Student: The target is a DUF3846 domain-containing protein from Eubacteriales: MNEKIKVILLEPGKLARAAEINASLAGMQKTVGGLIEPYYPFEEQVCIVCNEESKINGMRPNRSVKNDDGAMVDFIFGPAFICDCRGENLDSLSDEQIDRYGKMFRYPEHLARVNGTLLGIPYRPQPEQER

The starting minibinder is: QTLDERNNEMTEEAFLLYSRVYRALKAGADLEAMAREFAREFSRIIKKYKGKTLDVDALVAELRPIFRAYLAQ

The two are predicted to dock like this:
């Protein structure tokens, strides 16, 4: 029995959105486009699951992760999702968490370097089919 | 939460700034002028919310290729 979990899906160039994904290993790997890597930047037990080789493979910049002072502590490349990680299995976010993380990561970002400081600059998603 | 709300406000201000500059660029505004406007206002936003001063000239240099790519689409 395949189990779906409710997550915040972070796709390069797109707004963050609530989504249901298949929580099997294969389902998670399909969502991020490769082998998964959980990342734990939050004080509560919520993680970002990203592609283990996203930086090596040159995947698109996605979102910055910032500390309380607004300094970037990491930058996520390629597709990723946010889910609960309290237990042995990754699980659904609550409605409150969906609202919180959907707002926190709402906009895709450009990665910029200003004298050795890395910044994420939020931008407006582009229609993919514009000609 | 005040901290979450403050961070969200900063992000929304930055996005609205980006949206305004993007529309101006698509309407034919001068790229260098827009890069400087963005850099000054983004630096003001970061100082307002995080207390940090960004190097405006360095940010302009980073913005030029980003804005150039937008105009080439």
């Amino acid at each position: 029995m395949n189990e779906k979990i409710k997550v915040i899906l972070l796709e390069p160039g797109k707004l963050a959105r609530a989504a249901e994904i298949n929580a099997s290993l294969a389902g998670m790997q399909k969502t991020v486009g490769g082998l998964i890597e959980p990342y734990y930047p939050f004080e509560e037990q919520v993680c970002i699951v990203c592609n283990e080789e996203s930086k090596i493979n040159g995947m698109r910049p996605n979102r910055s992760v910032k500390n309380d002072d607004g300094a970037m502590v990491d930058f996520i490349f390629g597709p990723a999702f946010i889910c609960d990680c309290r237990g042995e299995n990754l699980d659904s976010l609550s409605d409150e968490q969906i609202d919180r993380y959907g707002k926190m990561f709402r906009y895709p970002e450009h990665l910029a370097r200003v004298n050795g400081t890395l910044l994420g600059i939020p931008y407006r998603p582009q229609p993919e089919q514009e000609r | 939460q005040t901290l979450d709300e403050r961070n969200n406000e900063m992000t929304e201000e930055a996005f609205l700034l980006y949206s305004r500059v993007y529309r101006a660029l698509k309407a034919g505004a001068d790229l260098e002028a827009m890069a400087r406007e963005f850099a000054r206002e983004f630096s003001r936003i970061i100082k307002k919310y995080k207390g940090k001063t960004l190097d405006v000239d360095a940010l302009v240099a980073e913005l030029r290729p980003i804005f150039r790519a937008y105009l080439a689409q």

All structures and binding outcomes here are computed, not measured. What happens to binding if we go with N8D and A14E?

Tutor: Predicted binding gets far weaker. The binder's Asn8 rests against target Lys103, and its Ala14 against target Pro122. This candidate has no reliable bound arrangement. Glutamate may crowd the proline, but the changes aren't separated.

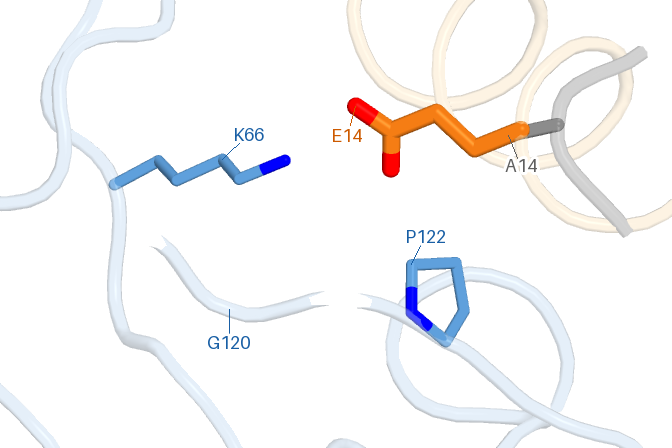
A14E near target Lys66, Gly120 and Pro122, with the old side chain gray, the new one orange and target residues blue. Dashes in these pictures mark polar contacts in a single prediction; a bond that most other predictions lack is treated as absent in the text.

Student: Is the interaction likely to be reinforced by L59M?

Tutor: No, it is predicted to be badly undermined. Leu59, in the binder's third helix, meets target Val114, and with methionine the binder's placement becomes uncertain. Both are hydrophobic, so leucine's branched shape probably matters.

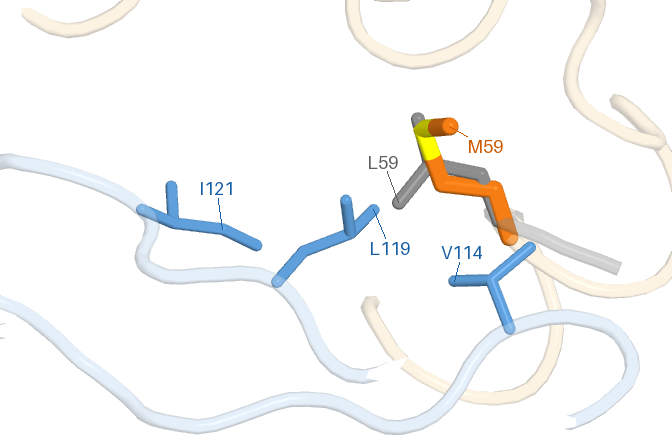
L59M beside target Val114, Leu119 and Ile121.

Student: Does the binder bind better with D4E?

Tutor: Yes, far better in the prediction. Asp4, in the binder's first helix, forms a salt bridge with target Arg100. Glu4 keeps it and also packs against target Arg100 and Met104, presumably thanks to its extra methylene. This becomes the running best.

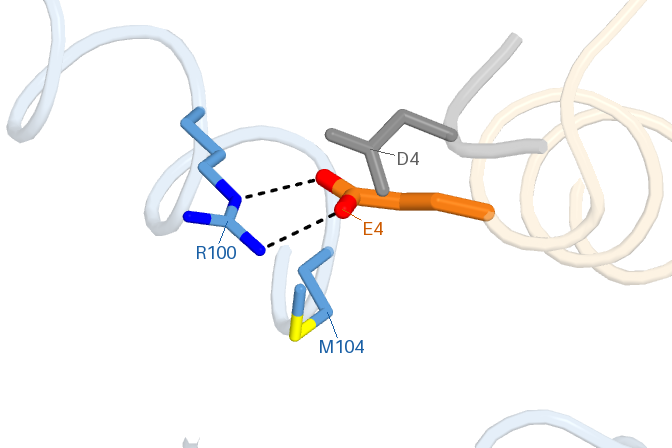
D4E beside target Arg100 and Met104.

Student: Is E4L with N7Q, F15Y and R68E an upgrade?

Tutor: No, a large predicted downgrade, with no dependable docking. Leucine cannot form the salt bridge to target Arg100, which makes it a suspect. The binder's Phe15 lies against target Tyr107, Tyr123 and Arg124, while its Asn7 and Arg68 make little or no contact, but no change is isolated.

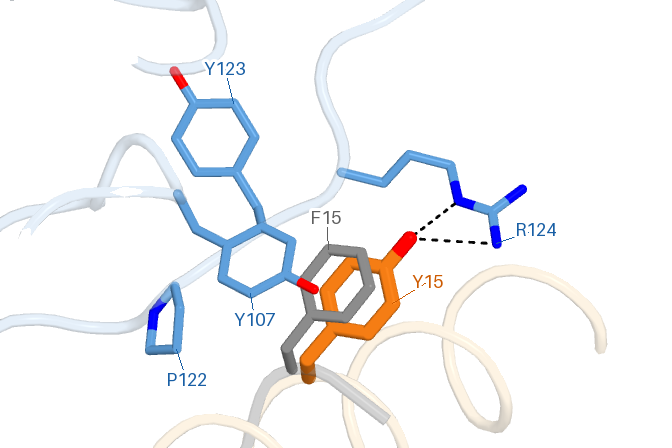
F15Y among target Tyr107, Pro122, Tyr123 and Arg124.

Student: I wonder whether N7S, Y18R, K50M and E62K make this a weaker binder.

Tutor: Yes, a far weaker one is predicted. In the running best, binder Tyr18 touches target Tyr123, binder Lys50 meets target Gly70, and binder Glu62 lies along target Ala112 and Arg113. New positive charges near the target's arginines may be unwelcome, though the candidate's geometry is too uncertain to tell.

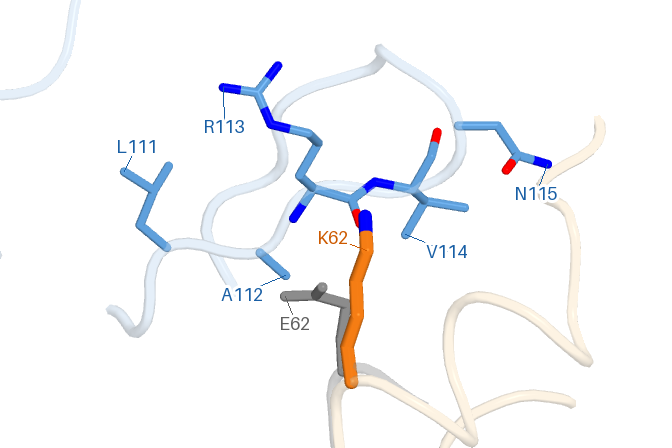
E62K laid onto the earlier design's pose, near target Ala112, Arg113 and Val114.

Student: Can a candidate with L3F, F15N, E62L and Q73A out-bind the running best?

Tutor: No, it is expected to fall far short, and finds no convincing fit. The binder gives up its ring against target Tyr107 and the side chains that hydrogen-bond to the target's Arg113 backbone and Gln126. Any of these losses could contribute.

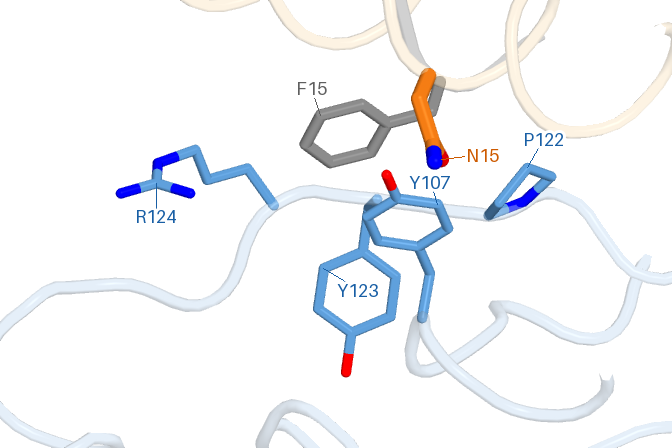
F15N laid onto the earlier design's pose, near target Tyr107, Tyr123 and Arg124.

Student: What happens with T11L and L59F?

Tutor: Modelled binding gets much weaker. Binder Leu11 keeps threonine's contacts with target Tyr107 and Pro122, and binder Phe59 reaches target Leu119 and Ile121 as well as Val114. But the binder shifts, and its Glu4 loses target Arg100 and Met104. Added bulk seems to cost a distant anchor.

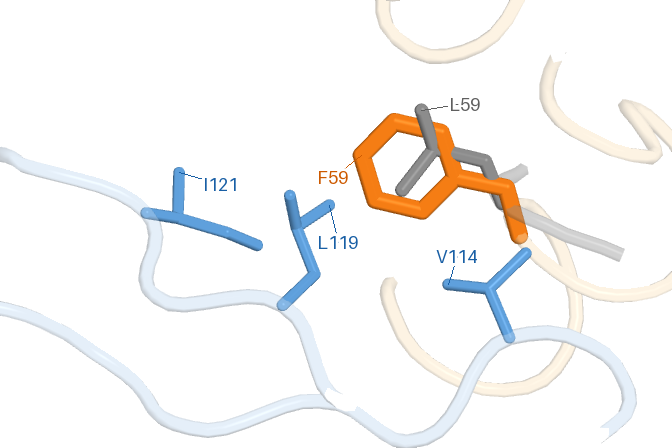
L59F beside target Val114, Leu119 and Ile121.

Student: Is E62L alone likely to reinforce the interaction?

Tutor: No, the prediction has it severely undermined. Leucine still touches target Ala112, but loses the packing and backbone hydrogen bond with target Arg113. The binder's Asp55 also releases target Asn115. New packing elsewhere apparently cannot compensate.

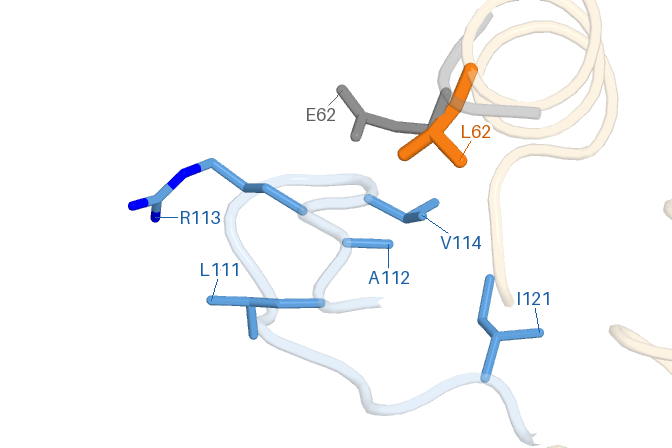
E62L near target Ala112, Arg113 and Ile121.

Student: Does it bind better with E4Q and E62W?

Tutor: No, computed binding is far worse. Binder Gln4 keeps target Met104 but loses Arg100. Binder Trp62 spreads over target His110, Leu111, Ala112 and Ile121, yet loses Arg113. Broader packing seems a poor trade for those polar links.

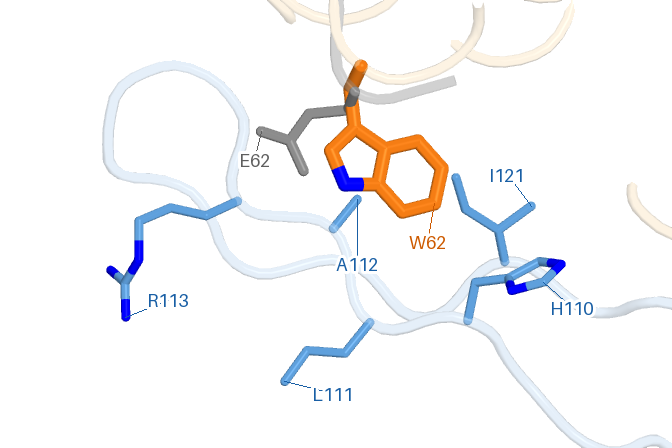
E62W near target His110, Leu111, Ala112, Arg113 and Ile121.

Student: Is A58D an upgrade?

Tutor: No, a predicted downgrade. The binder's Ala58 only grazes target Val114 and Asn115, whereas aspartate packs against the valine and hydrogen-bonds to the asparagine's backbone. Other contacts appear too, but binder Asp55 loses its bond to that asparagine. Partly burying a charge may cost more than it returns.

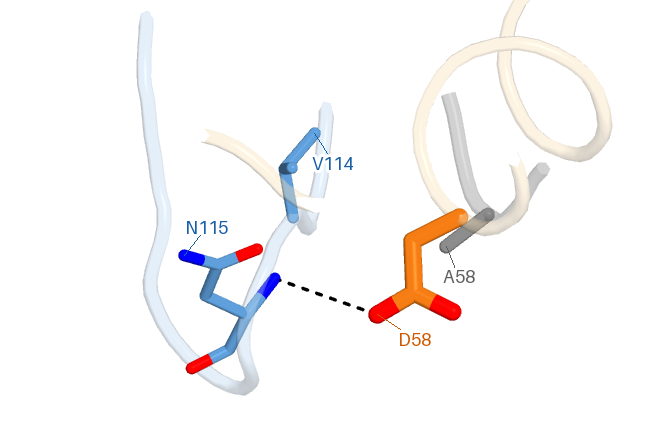
A58D beside target Val114 and Asn115.

Student: Might you tell me if E4L with F15Y makes a weaker binder?

Tutor: Yes, much weaker by prediction. Binder Tyr15 keeps phenylalanine's partners, and binder Leu4 still touches target Arg100 and Met104. The missing salt bridge is the likeliest cause, although the changes come together.

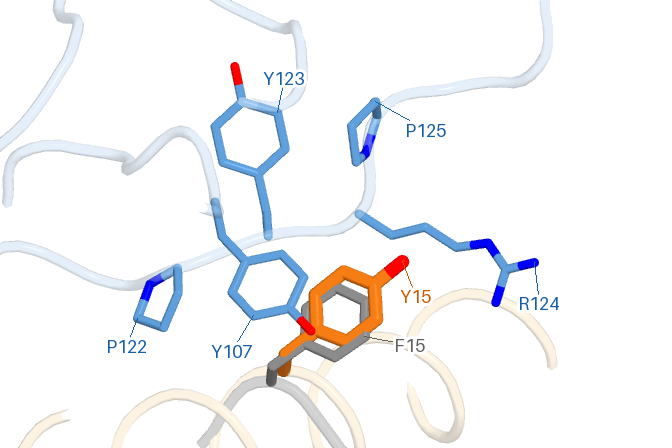
F15Y near target Tyr107, Tyr123, Arg124 and Pro125.

Student: Can the Y22R candidate out-bind the running best?

Tutor: No, its predicted binding falls far short. Tyr22, in the binder's first helix, just brushes target Gln126. Arginine engages it more fully, but the binder moves. Its Glu12 gains a salt bridge to target Arg124 while its Glu4 loses target Arg100 and Met104, apparently a costly exchange.

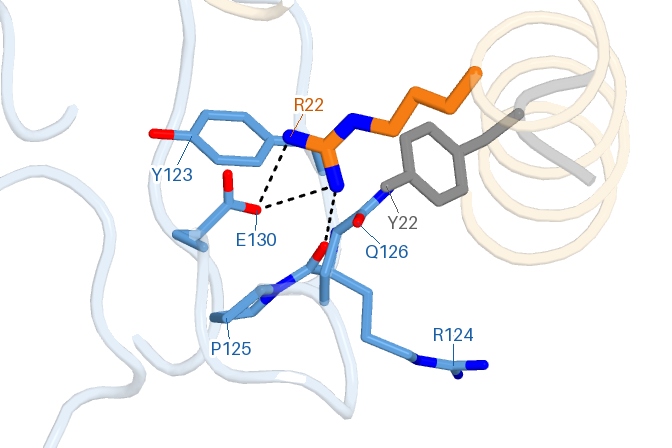
Y22R near target Arg124, Gln126 and Glu130.

Student: What happens if we go with F15D and D55H?

Tutor: Binding is expected to weaken sharply, with no clear bound position. A small acid replaces the ring lying against target Tyr107, Tyr123 and Arg124, and the binder's loop loses the aspartate that bonds to target Asn115. Either could be responsible.

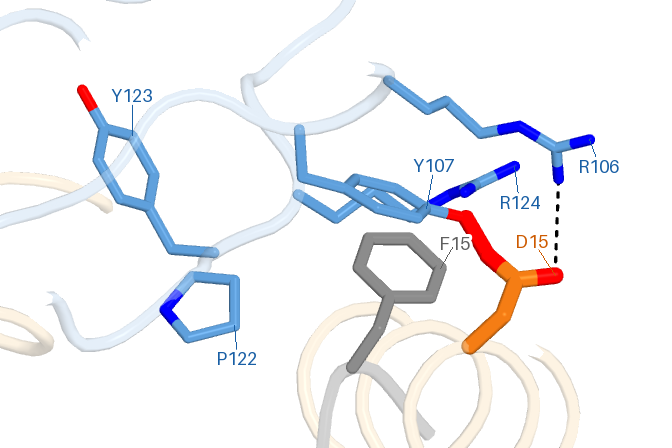
F15D among target Tyr107, Pro122, Tyr123 and Arg124.

Student: Are L3V, T11S, E12D and F15Y likely to reinforce the interaction?

Tutor: Yes, it is predicted to be reinforced. Binder Val3 settles against target Asp69, which leucine only skims. The binder's Ser11, Asp12 and Tyr15 all retain target Tyr107, though Ser11 lacks threonine's contact with target Pro122. Elsewhere, binder Tyr18 gains target Arg124 and binder Phe42 gains target Leu119, while binder Tyr70 loses its hydrogen bond to target His110. The contacts single out no cause, and all four changes join D4E in the running best.

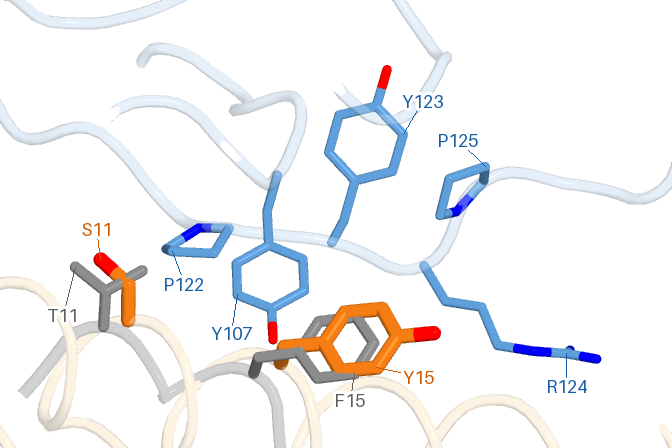
F15Y and T11S near target Tyr107, Pro122, Tyr123 and Arg124.

Student: Does it bind better with E4S and F42G?

Tutor: No, far worse as modelled, without a trustworthy placement. Serine lacks glutamate's charge and reach toward target Arg100. Glycine removes the ring contacting target Leu119 and Ile121, and may also loosen the binder's second helix.

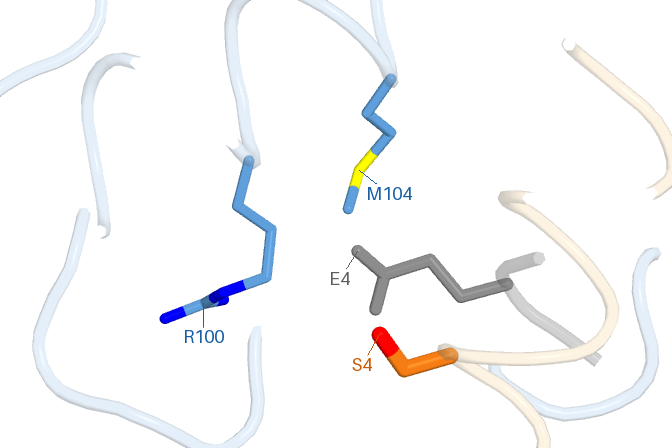
E4S beside target Arg100 and Met104.

Student: Is A14I with Y18F, L63Y and Y70M an upgrade?

Tutor: No, a steep predicted downgrade. The binder's Ala14 sits against target Pro122 and its Leu63 near target Ile121, so larger residues may crowd them. Y18F also removes the hydroxyl available to bond with target His110. Without a settled complex, these remain guesses.

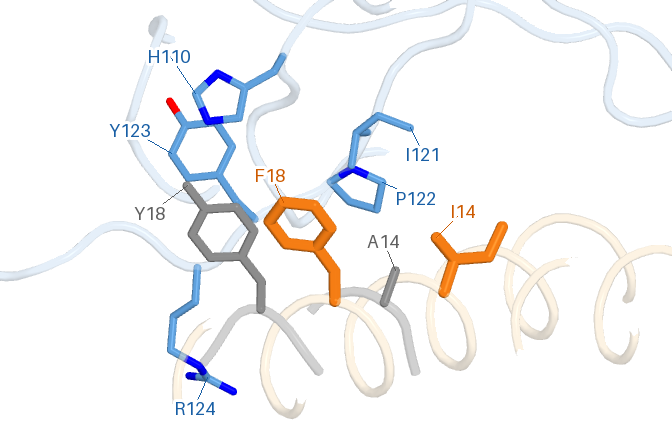
Y18F and A14I near target His110, Ile121, Pro122 and Tyr123.

Student: I wonder whether Y18M and Y22Q make this a weaker binder.

Tutor: Not weaker; predicted to be far stronger, in fact. Binder Met18 gives up tyrosine's contacts with target His110 and Arg124, and lies against target Pro122 and Tyr123. Binder Gln22 keeps a hydrogen bond to target Gln126, and adds packing on target Arg124 and a bond to its backbone. Binder Ser19 now bonds to that arginine too, and binder Tyr70 regains target His110. Slimmer, flexible side chains may let the helix fit more closely, though neither change earns the credit alone. Both are kept.

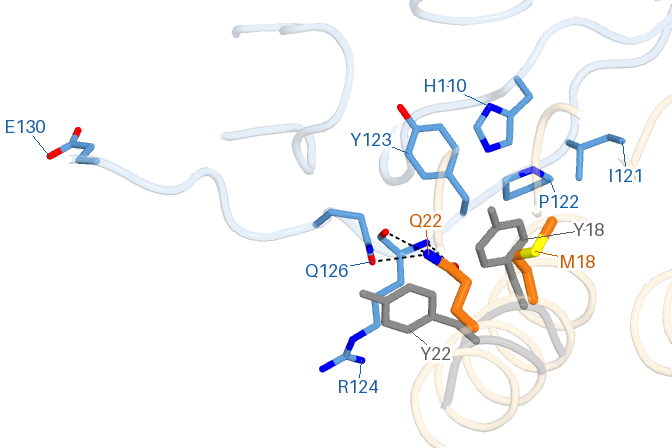
Y18M and Y22Q near target His110, Pro122, Tyr123, Arg124 and Gln126.

Student: Which candidate ranks best overall?

Tutor: That one, predicted to bind far better than the start. It carries L3V, D4E, T11S, E12D, F15Y, Y18M and Y22Q: QTVEERNNEMSDEAYLLMSRVQRALKAGADLEAMAREFAREFSRIIKKYKGKTLDVDALVAELRPIFRAYLAQ

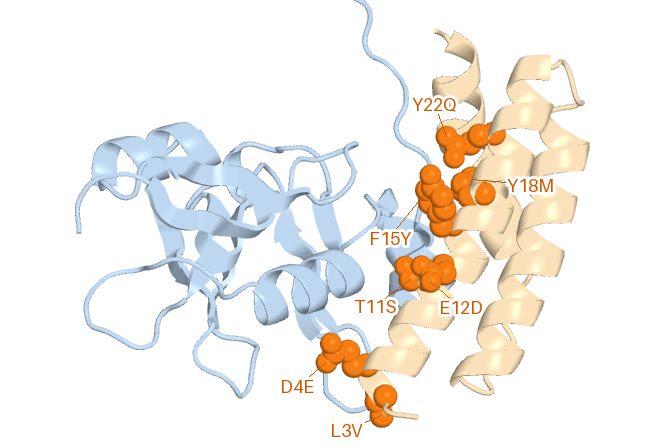
The whole final complex, with the target pale blue, the binder pale orange and side chains that differ from the start as orange spheres.

Student: So what does this target want from a binder?

Tutor: Along the binder's first helix, the predictions favor glutamate at position 4, with the charge and reach for target Arg100 and Met104. They also favor an aromatic ring at 15 and a hydrogen-bonding acid at 12 against target Tyr107, probably a small residue at 14, and methionine at 18 paired with glutamine at 22 along the target's Pro122 to Gln126 stretch.

Elsewhere they favor keeping binder Phe38 and Phe42 on target Ile121, binder Leu59 on target Val114, and binder Glu62 beside target Arg113, with the binder's Asp55 and Tyr70 hydrogen-bonding to target Asn115 and His110.

They disfavor arginine at binder position 22, aspartate at 58, methionine at 59 and leucine at 62, and every candidate without an acid at 4 ranks far lower. Extra contacts do not appear to help when they displace the salt bridge to target Arg100.